A glutamate sits on a helix of the bacterial antitoxin HigA-1, its charged side chain flanked by a valine and a phenylalanine. The surface around it, part helix and part loop, is the site for the nanobody followed here.

The target sequence is: MRKTKRRPVSVGEMLKVEFLEPMGITSKALAEAMGVHRNTVSNLINGGVLTAPVAIKLAAALGNTPEFWLNIQHAVDLWDTRNRYQEEAKFVKPLFVSLEQSART

The starting nanobody is: EVQLLESGGGEVQPGGSLRLSCAASGFTLSNYLMSWYRQAPGKQREWVSHISPDGSTIYAESVKGRFTISRDNAKNTLYLQMSSLRAEDTAVYYCARSGVLNGPYEKVWGQGTLVTVKP

A model of the two together, with the target as the first chain:
Amino acid sequence: MRKTKRRPVSVGEMLKVEFLEPMGITSKALAEAMGVHRNTVSNLINGGVLTAPVAIKLAAALGNTPEFWLNIQHAVDLWDTRNRYQEEAKFVKPLFVSLEQSART
Amino acid sequence: EVQLLESGGGEVQPGGSLRLSCAASGFTLSNYLMSWYRQAPGKQREWVSHISPDGSTIYAESVKGRFTISRDNAKNTLYLQMSSLRAEDTAVYYCARSGVLNGPYEKVWGQGTLVTVKP
Repeated sequence: MRKTKRRPVSVGEMLKVEFLEPMGITSKALAEAMGVHRNTVSNLINGGVLTAPVAIKLAAALGNTPEFWLNIQHAVDLWDTRNRYQEEAKFVKPLFVSLEQSART
Repeated sequence: EVQLLESGGGEVQPGGSLRLSCAASGFTLSNYLMSWYRQAPGKQREWVSHISPDGSTIYAESVKGRFTISRDNAKNTLYLQMSSLRAEDTAVYYCARSGVLNGPYEKVWGQGTLVTVKP
């Protein structure tokens, strides 16, 4: 797998390369274990967003924790959001104003 | 620099036990998905076990009940406790960092340690 600069690993990539492939588990078998439609698993594999309800089922099926998967998704979300909305953050006013800033008015 | 150094391999009789170690440097081992793999002569490298940052463990069917993956976070070291060893367990065993916490996908391998189960 080629290393991508700066974008964190997706839930789908981690699921595919470190769980399904080594364990010999198909996407269909995982979806059956989770009690979800196979599109739910295929959408994750293709880079879809993991939600908390799906993370609970995924972790139960694989024997780990929802936090493992949600932390992966959180890193992706923060990276994507930072790149998209950096300009909006420039206009946010801090709640705490220093005495030096106040003296300038 | 990220490095993984396996040790603890050797010769053992069938039914015997060995403990493999993998000393990690350049990163905090408990923040990553860590794995053991093995490669018998003339065969493809095969997955043996994972331990996730949350401490959960998963094993290949061929070793389940005989091998235990664990870690010591204070020593930054991964372990594979092998018991009830069989001739088919003879292989070079590799430690791998199999994931990335909050970063792009990357896999790092150790140099391997040889386990030989004598007939």

All structures and outcomes below are model predictions, not laboratory measurements. Residues are numbered sequentially along each chain, not by an antibody scheme.

That glutamate is the target's Glu18. At the start, the binder's His50 hydrogen-bonds to its backbone, Tyr105 hydrogen-bonds to its side chain, and Lys107 forms a salt bridge with it. CDR2 lies against target Phe19, Asn64, Thr65 and Phe68, while CDR3 reaches the loop around target Val9. Each design is made from, and compared with, the best one so far, called the template.

The first change is L33M in CDR1, where the leucine rests against target Glu18 and Phe19. Predicted affinity stays about the same, and the template is kept. Methionine touches target Phe19 and Phe68, while the binder's His50 loses its hydrogen bond. One medium-sized hydrophobic side chain seems able to stand in for another here.

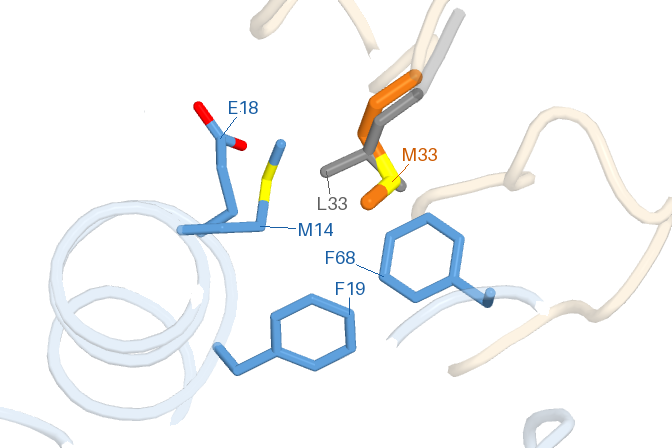
L33M, with the old side chain in gray, the new one in orange, and target Met14, Glu18, Phe19 and Phe68 in blue. Each close-up shows one of several predicted models, with close polar atoms joined by dashes; the description keeps to bonds found in a majority of the models.

K107H replaces the CDR3 lysine that forms the salt bridge with target Glu18. Computed binding is essentially unchanged, so lysine stays. Histidine lies against the same glutamate and hydrogen-bonds to it, which suggests that a polar partner can serve about as well as a full positive charge.

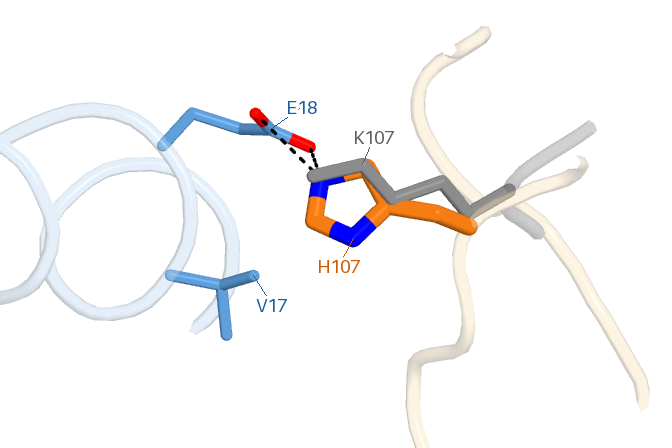
K107H beside target Val17 and Glu18.

G103Q adds a side chain to a CDR3 glycine whose backbone hydrogen-bonds to that of target Val9. Computed binding goes up, and this design becomes the template. The backbone bond persists, and the binder's Leu101 gains a contact with target Asn71. Glutamine makes no new contact itself, so it may act by restricting the shapes the loop can take.

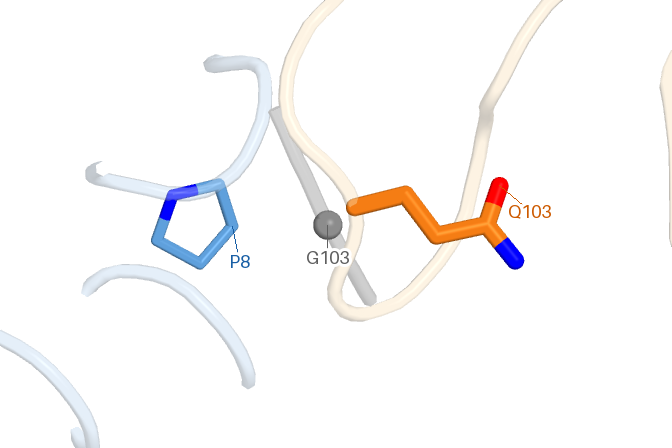
G103Q next to target Pro8.

Next door in CDR3, P104E swaps out a proline that leans on target Arg6. The change is computed to be unfavorable and is dropped. Glutamate forms a salt bridge with target Arg2, but binder Gln103 loses its backbone bond, and Tyr105 loses touch with target Glu13 and Val17. Proline's rigid ring may have been holding those neighbors in place.

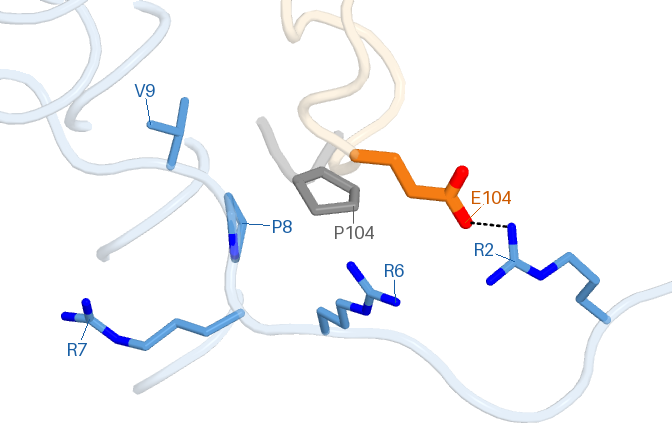
P104E with target Arg2 and the stretch from Arg6 to Val9.

L101W+P104I alters two CDR3 residues: the leucine touching target Asn71 and Ile72, and the proline against target Arg6. Predicted affinity is lower. Neither new side chain finds a lasting contact, and the backbone bond to target Val9 disappears again. A disturbed loop is a plausible cause, though the two changes cannot be judged separately.

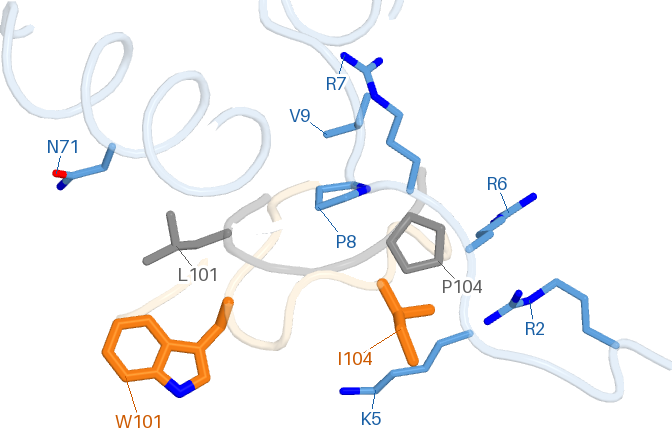
L101W+P104I near target Arg6, Pro8, Val9 and Asn71.

S52M+P104E changes the CDR2 serine that touches target Phe68, along with that same proline at target Arg6. The pair is computed to be favorable, and both changes enter the template. Met52 spans target Asn64 and Phe68, binder Ile58 picks up target Gly63, and Glu104 lies against target Arg6. Since P104E alone was unfavorable on the same template, the methionine probably supplies the gain by filling space that serine leaves open.

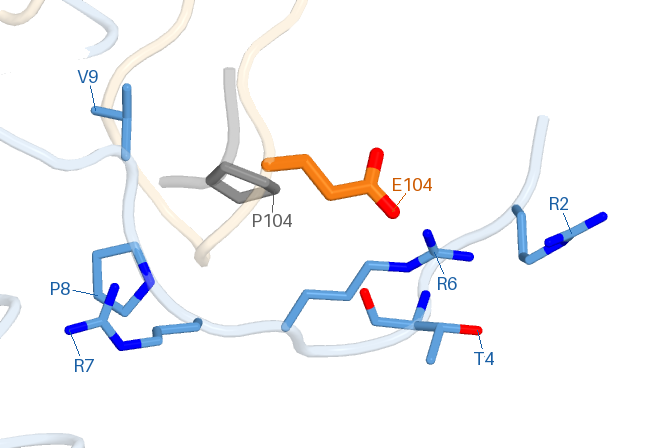
The P104E change of this pair, with target Arg2, Thr4 and Arg6 through Val9.

M52F puts an aromatic ring in place of that methionine, against target Asn64 and Phe68. Computed binding goes down. Phenylalanine keeps both contacts and adds target Phe19, so the contacts alone do not explain the drop. A flexible chain may fit this spot more comfortably than a rigid ring.

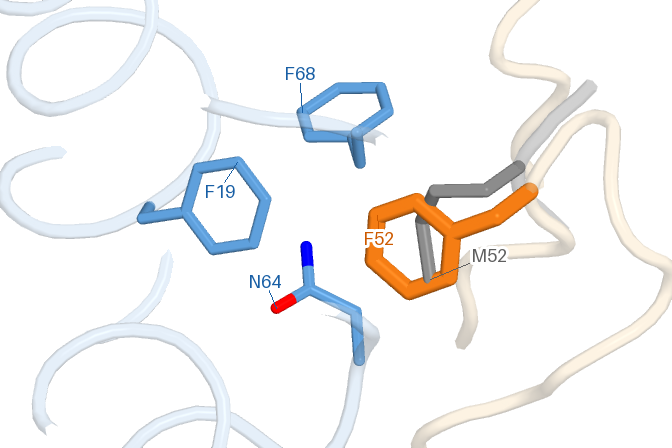
M52F among target Phe19, Asn64 and Phe68.

Also in CDR2, I58F enlarges an isoleucine nestled against target Phe19, Met23 and Gly63. Predicted affinity is much lower. The ring trades Gly63 for target Leu62, while binder His50 loses target Phe19 and binder Tyr105 loses target Val17. Although CDR2 gains some other contacts, the extra bulk seems to upset the fit across the helix.

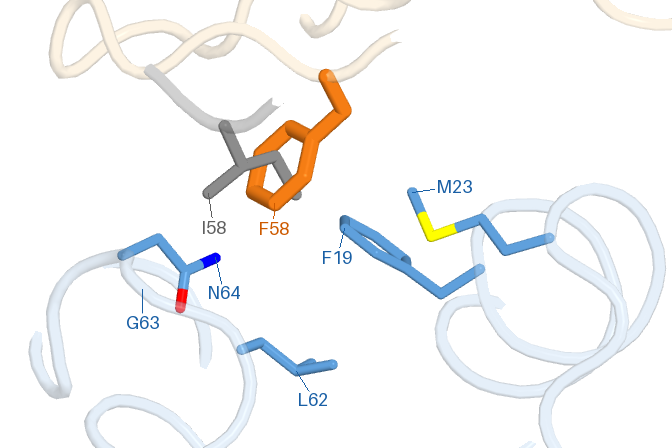
I58F with target Phe19, Met23, Leu62, Gly63 and Asn64.

L33R brings a positive charge to the CDR1 position whose leucine, in this template, touches target Glu18. It is expected to hurt badly. The nanobody can no longer be placed reliably on the target, so there are no new contacts to read. Despite the nearby glutamate, a long charged group probably suits the adjacent phenylalanines poorly, because burying a charge means stripping away its water.

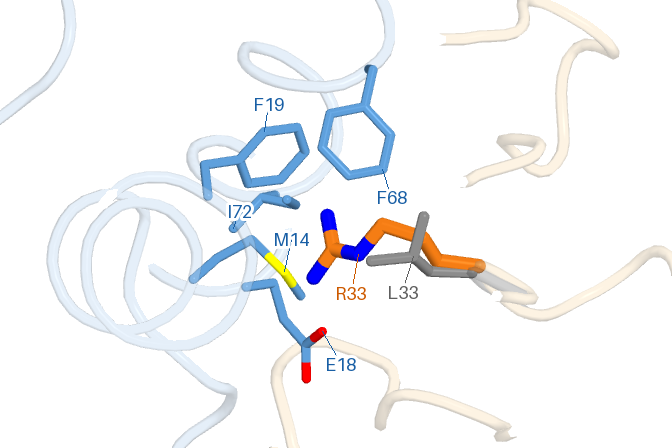
L33R, laid onto the template's pose, with target Met14, Glu18, Phe19, Phe68 and Ile72.

Q103Y+Y105A moves an aromatic ring along CDR3. Gln103 only grazes target Arg7, Pro8 and Val9, whereas Tyr105 covers target Val9, Glu13, Val17 and Glu18 and hydrogen-bonds to the last. Computed binding holds level, and the template stands. Ala105 makes almost no contact, but Tyr103 meets target Thr4 and Pro8, and binder Leu101 reaches target Met14 and Ile72. Gains in one place may be offsetting losses in another.

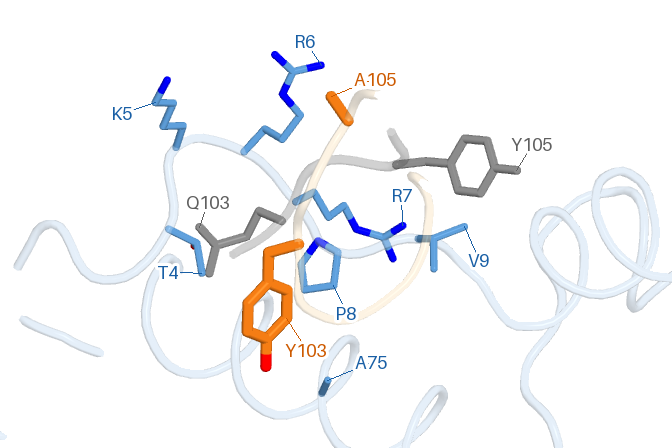
Q103Y+Y105A alongside target Thr4 through Val9 and Ala75.

E104R+Y105F reverses the charge of the residue beside target Arg6 and removes the hydroxyl that bonds to target Glu18. There is no real change in predicted affinity, and neither is adopted. Arg104 has no stable partner, while Phe105 covers the same target residues as tyrosine. The hydroxyl looks dispensable, at least in this combination.

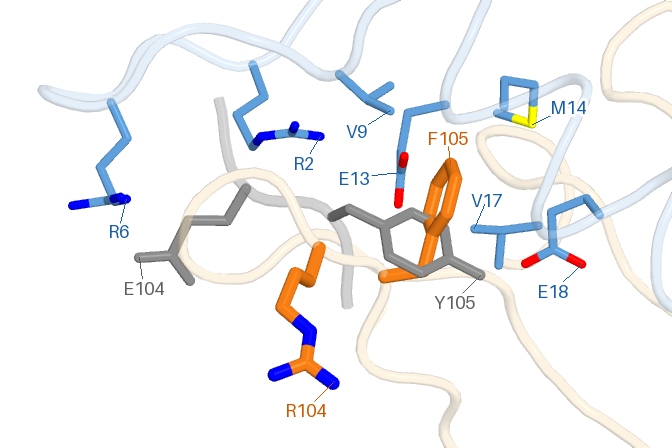
E104R+Y105F with target Arg6, Val9, Glu13, Val17 and Glu18.

E106L replaces a CDR3 glutamate that has no consistent contact with the target. The change is computed to be neutral and is left behind. Leucine finds no partner either, which fits a position that contributes little to the interface.

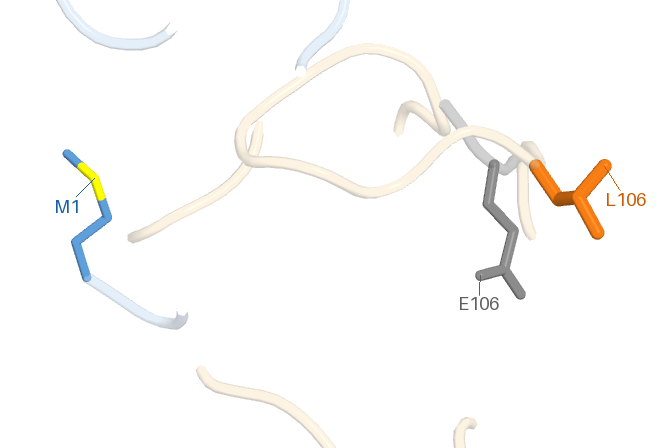
E106L with target Met1.

N102S shortens a CDR3 asparagine that just brushes target Arg6. Predicted affinity is higher, making this the new template. Ser102 settles against target Arg7, pairs with it backbone to backbone, and hydrogen-bonds to target Glu13. Binder Val100 gains a backbone bond to target Val9 and Leu101 meets target Arg6, although Ser98 gives up a hydrogen bond to target Glu18. The smaller side chain likely lets CDR3 run close along the target's loop.

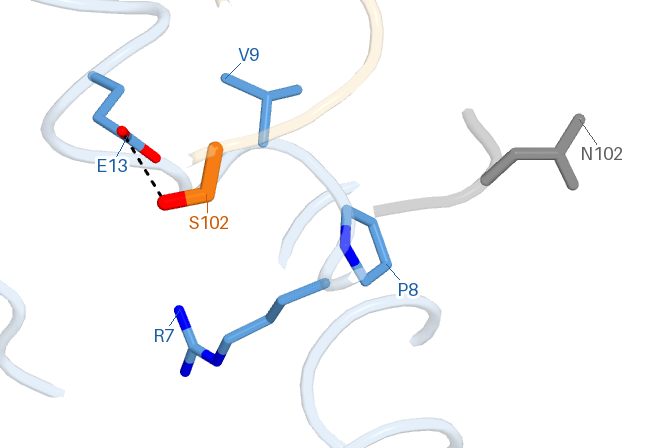
N102S, with the old binder laid onto the new pose, near target Arg7, Pro8, Val9 and Glu13.

Y105N+K107L changes the tyrosine lying across target Val9, Val17 and Glu18, and the lysine paired with Glu18. Computed binding goes down sharply. Asn105 only skims target Arg6, Leu107 holds nothing steadily, and the nanobody shifts, losing its backbone bonds to target Arg7 and Val9. Earlier designs tolerated changes at either position, but each kept a polar partner for Glu18 at 107. Losing that and the tyrosine together may be too much, even with binder Ser98 bonding to the glutamate again.

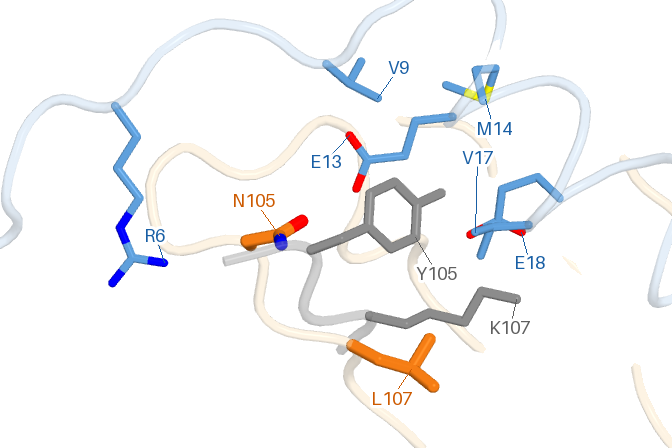
Y105N+K107L with target Arg6, Val9, Glu13, Val17 and Glu18.

Back in CDR2, D54N removes the charge from an aspartate that hydrogen-bonds to target Thr65. This is expected to hurt. Asparagine is nearly the same shape, yet it loses the bond and hardly reaches the threonine. The charged carboxylate is probably the stronger hydrogen-bond acceptor here.

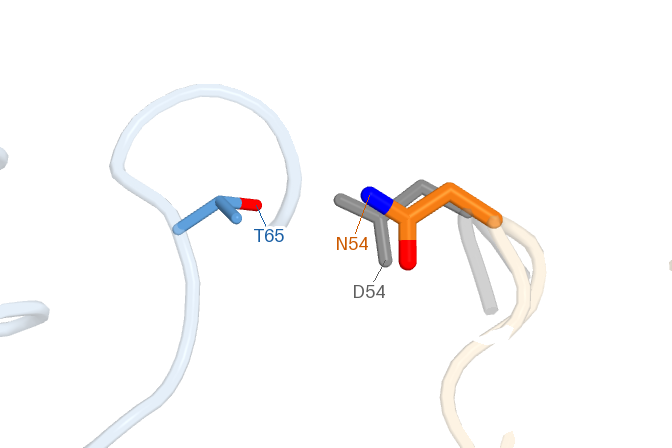
D54N beside target Thr65.

S98H+G99N enlarges two residues early in CDR3: a serine against target Glu18, and a glycine in faint contact with target Val9 and Glu18. The combination is computed to be unfavorable. His98 touches target Met14 as well as Glu18, while Asn99 only grazes target Val9. Room may be limited here, but either change could be responsible.

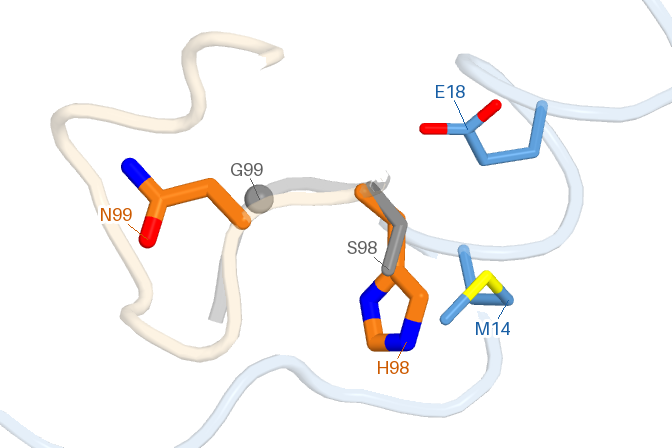
S98H+G99N near target Met14 and Glu18.

S98Y changes only the serine that sits against target Glu18. Predicted affinity is far lower. Tyrosine spreads over target Val9, Met14 and Glu18, but binder Ser102 loses its snug fit with target Arg7 and its bond to Glu13, while gaining a bond to the Arg7 backbone. The ring appears to make its contacts at the expense of the loop's fit farther along.

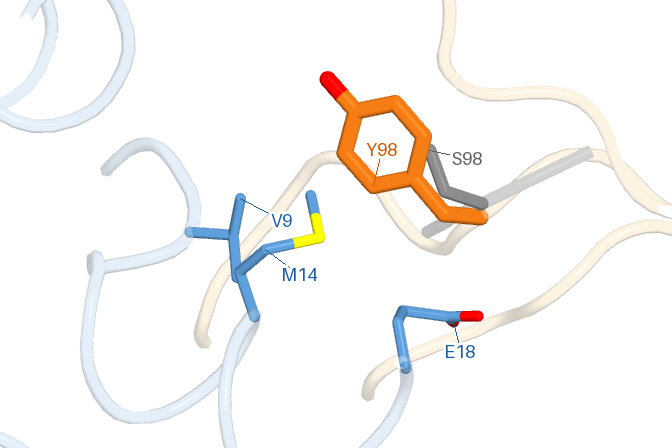
S98Y with target Val9, Met14 and Glu18.

L33D+I58V puts an acid in place of the leucine now touching target Phe19 and Phe68, and trims the isoleucine against target Phe19 and Gly63. The pair is computed to be strongly unfavorable, and no trustworthy arrangement of the complex emerges. A charge among aromatic rings is a likely problem, echoing L33R, although the smaller valine may contribute too.

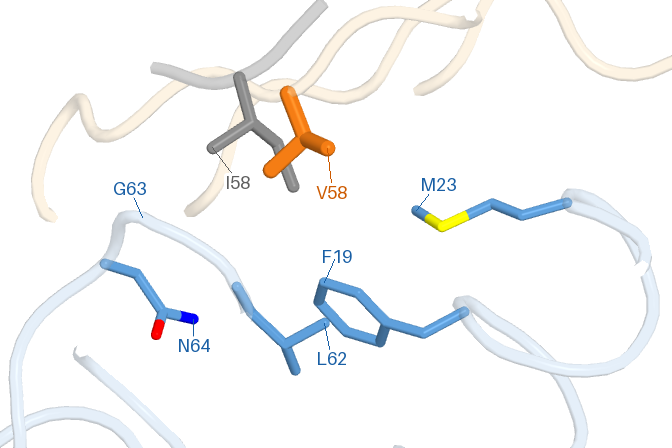
The I58V change of this pair, with target Phe19, Met23, Leu62, Gly63 and Asn64.

S98G removes the serine side chain that meets target Glu18. Computed binding goes down. Glycine scarcely reaches the glutamate, and binder Val100 and Ser102 lose their backbone bonds to target Val9 and Arg7. Taken with the larger replacements, this suggests that serine is small enough to fit yet keeps the loop steadier than glycine can.

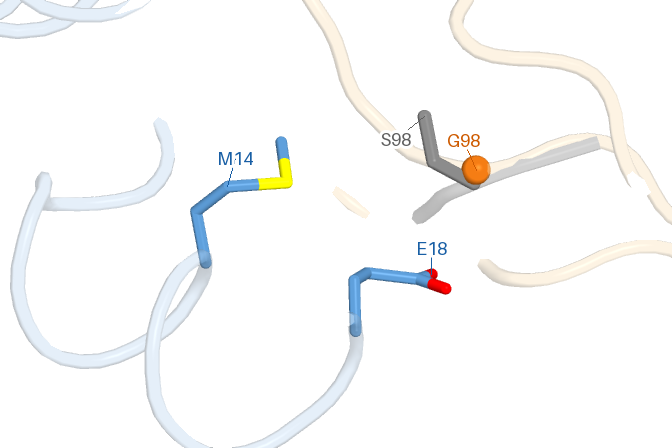
S98G near target Met14 and Glu18.

The best design overall is S52M+N102S+G103Q+P104E, with a confidently modelled interface and much higher predicted affinity than the starting nanobody.

Its sequence is: EVQLLESGGGEVQPGGSLRLSCAASGFTLSNYLMSWYRQAPGKQREWVSHIMPDGSTIYAESVKGRFTISRDNAKNTLYLQMSSLRAEDTAVYYCARSGVLSQEYEKVWGQGTLVTVKP

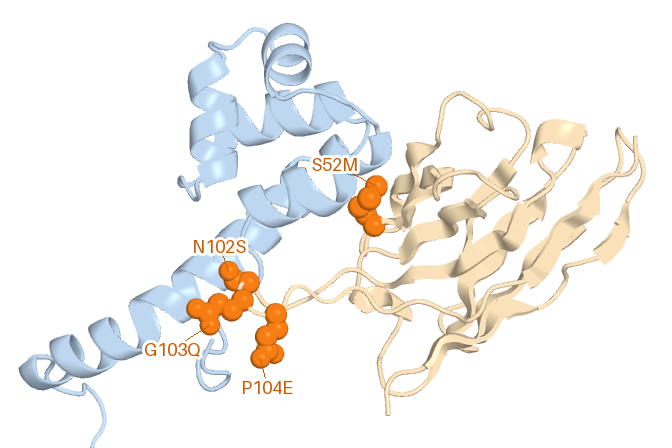
The whole final complex, with the target in pale blue, the binder in pale orange, and the side chains of S52M+N102S+G103Q+P104E as orange spheres.

Against the hydrophobic surface formed by target Phe19, Pro22, Met23 and Phe68, the predictions favor medium-sized nonpolar side chains on the binder: leucine or methionine at 33, methionine at 52 and isoleucine at 58. Pro53 and the framework residues Tyr37 and Trp47 complete that cover. At its edge, aspartate at 54 is preferred over asparagine for bonding to target Thr65.

Around target Glu18, they favor polar partners. Binder His50 bonds to its backbone, and lysine or histidine at 107 meets its side chain. An aromatic ring at 105 covers the adjoining surface, though one design offsets its loss. Along target Arg6 to Val9, the favored CDR3 pairs backbone with backbone through positions 100 and 102, with small serines at 98 and 102 and glutamine in preference to glycine at 103.

The predictions argue against a charge at binder position 33, phenylalanine at 52 or 58, either bulk or glycine at 98, and removing the Glu18 partners at 105 and 107 together. Larger side chains often touch more of this target, but the designs computed to bind best are those that fit its hydrophobic surface and keep CDR3 paired with its loop.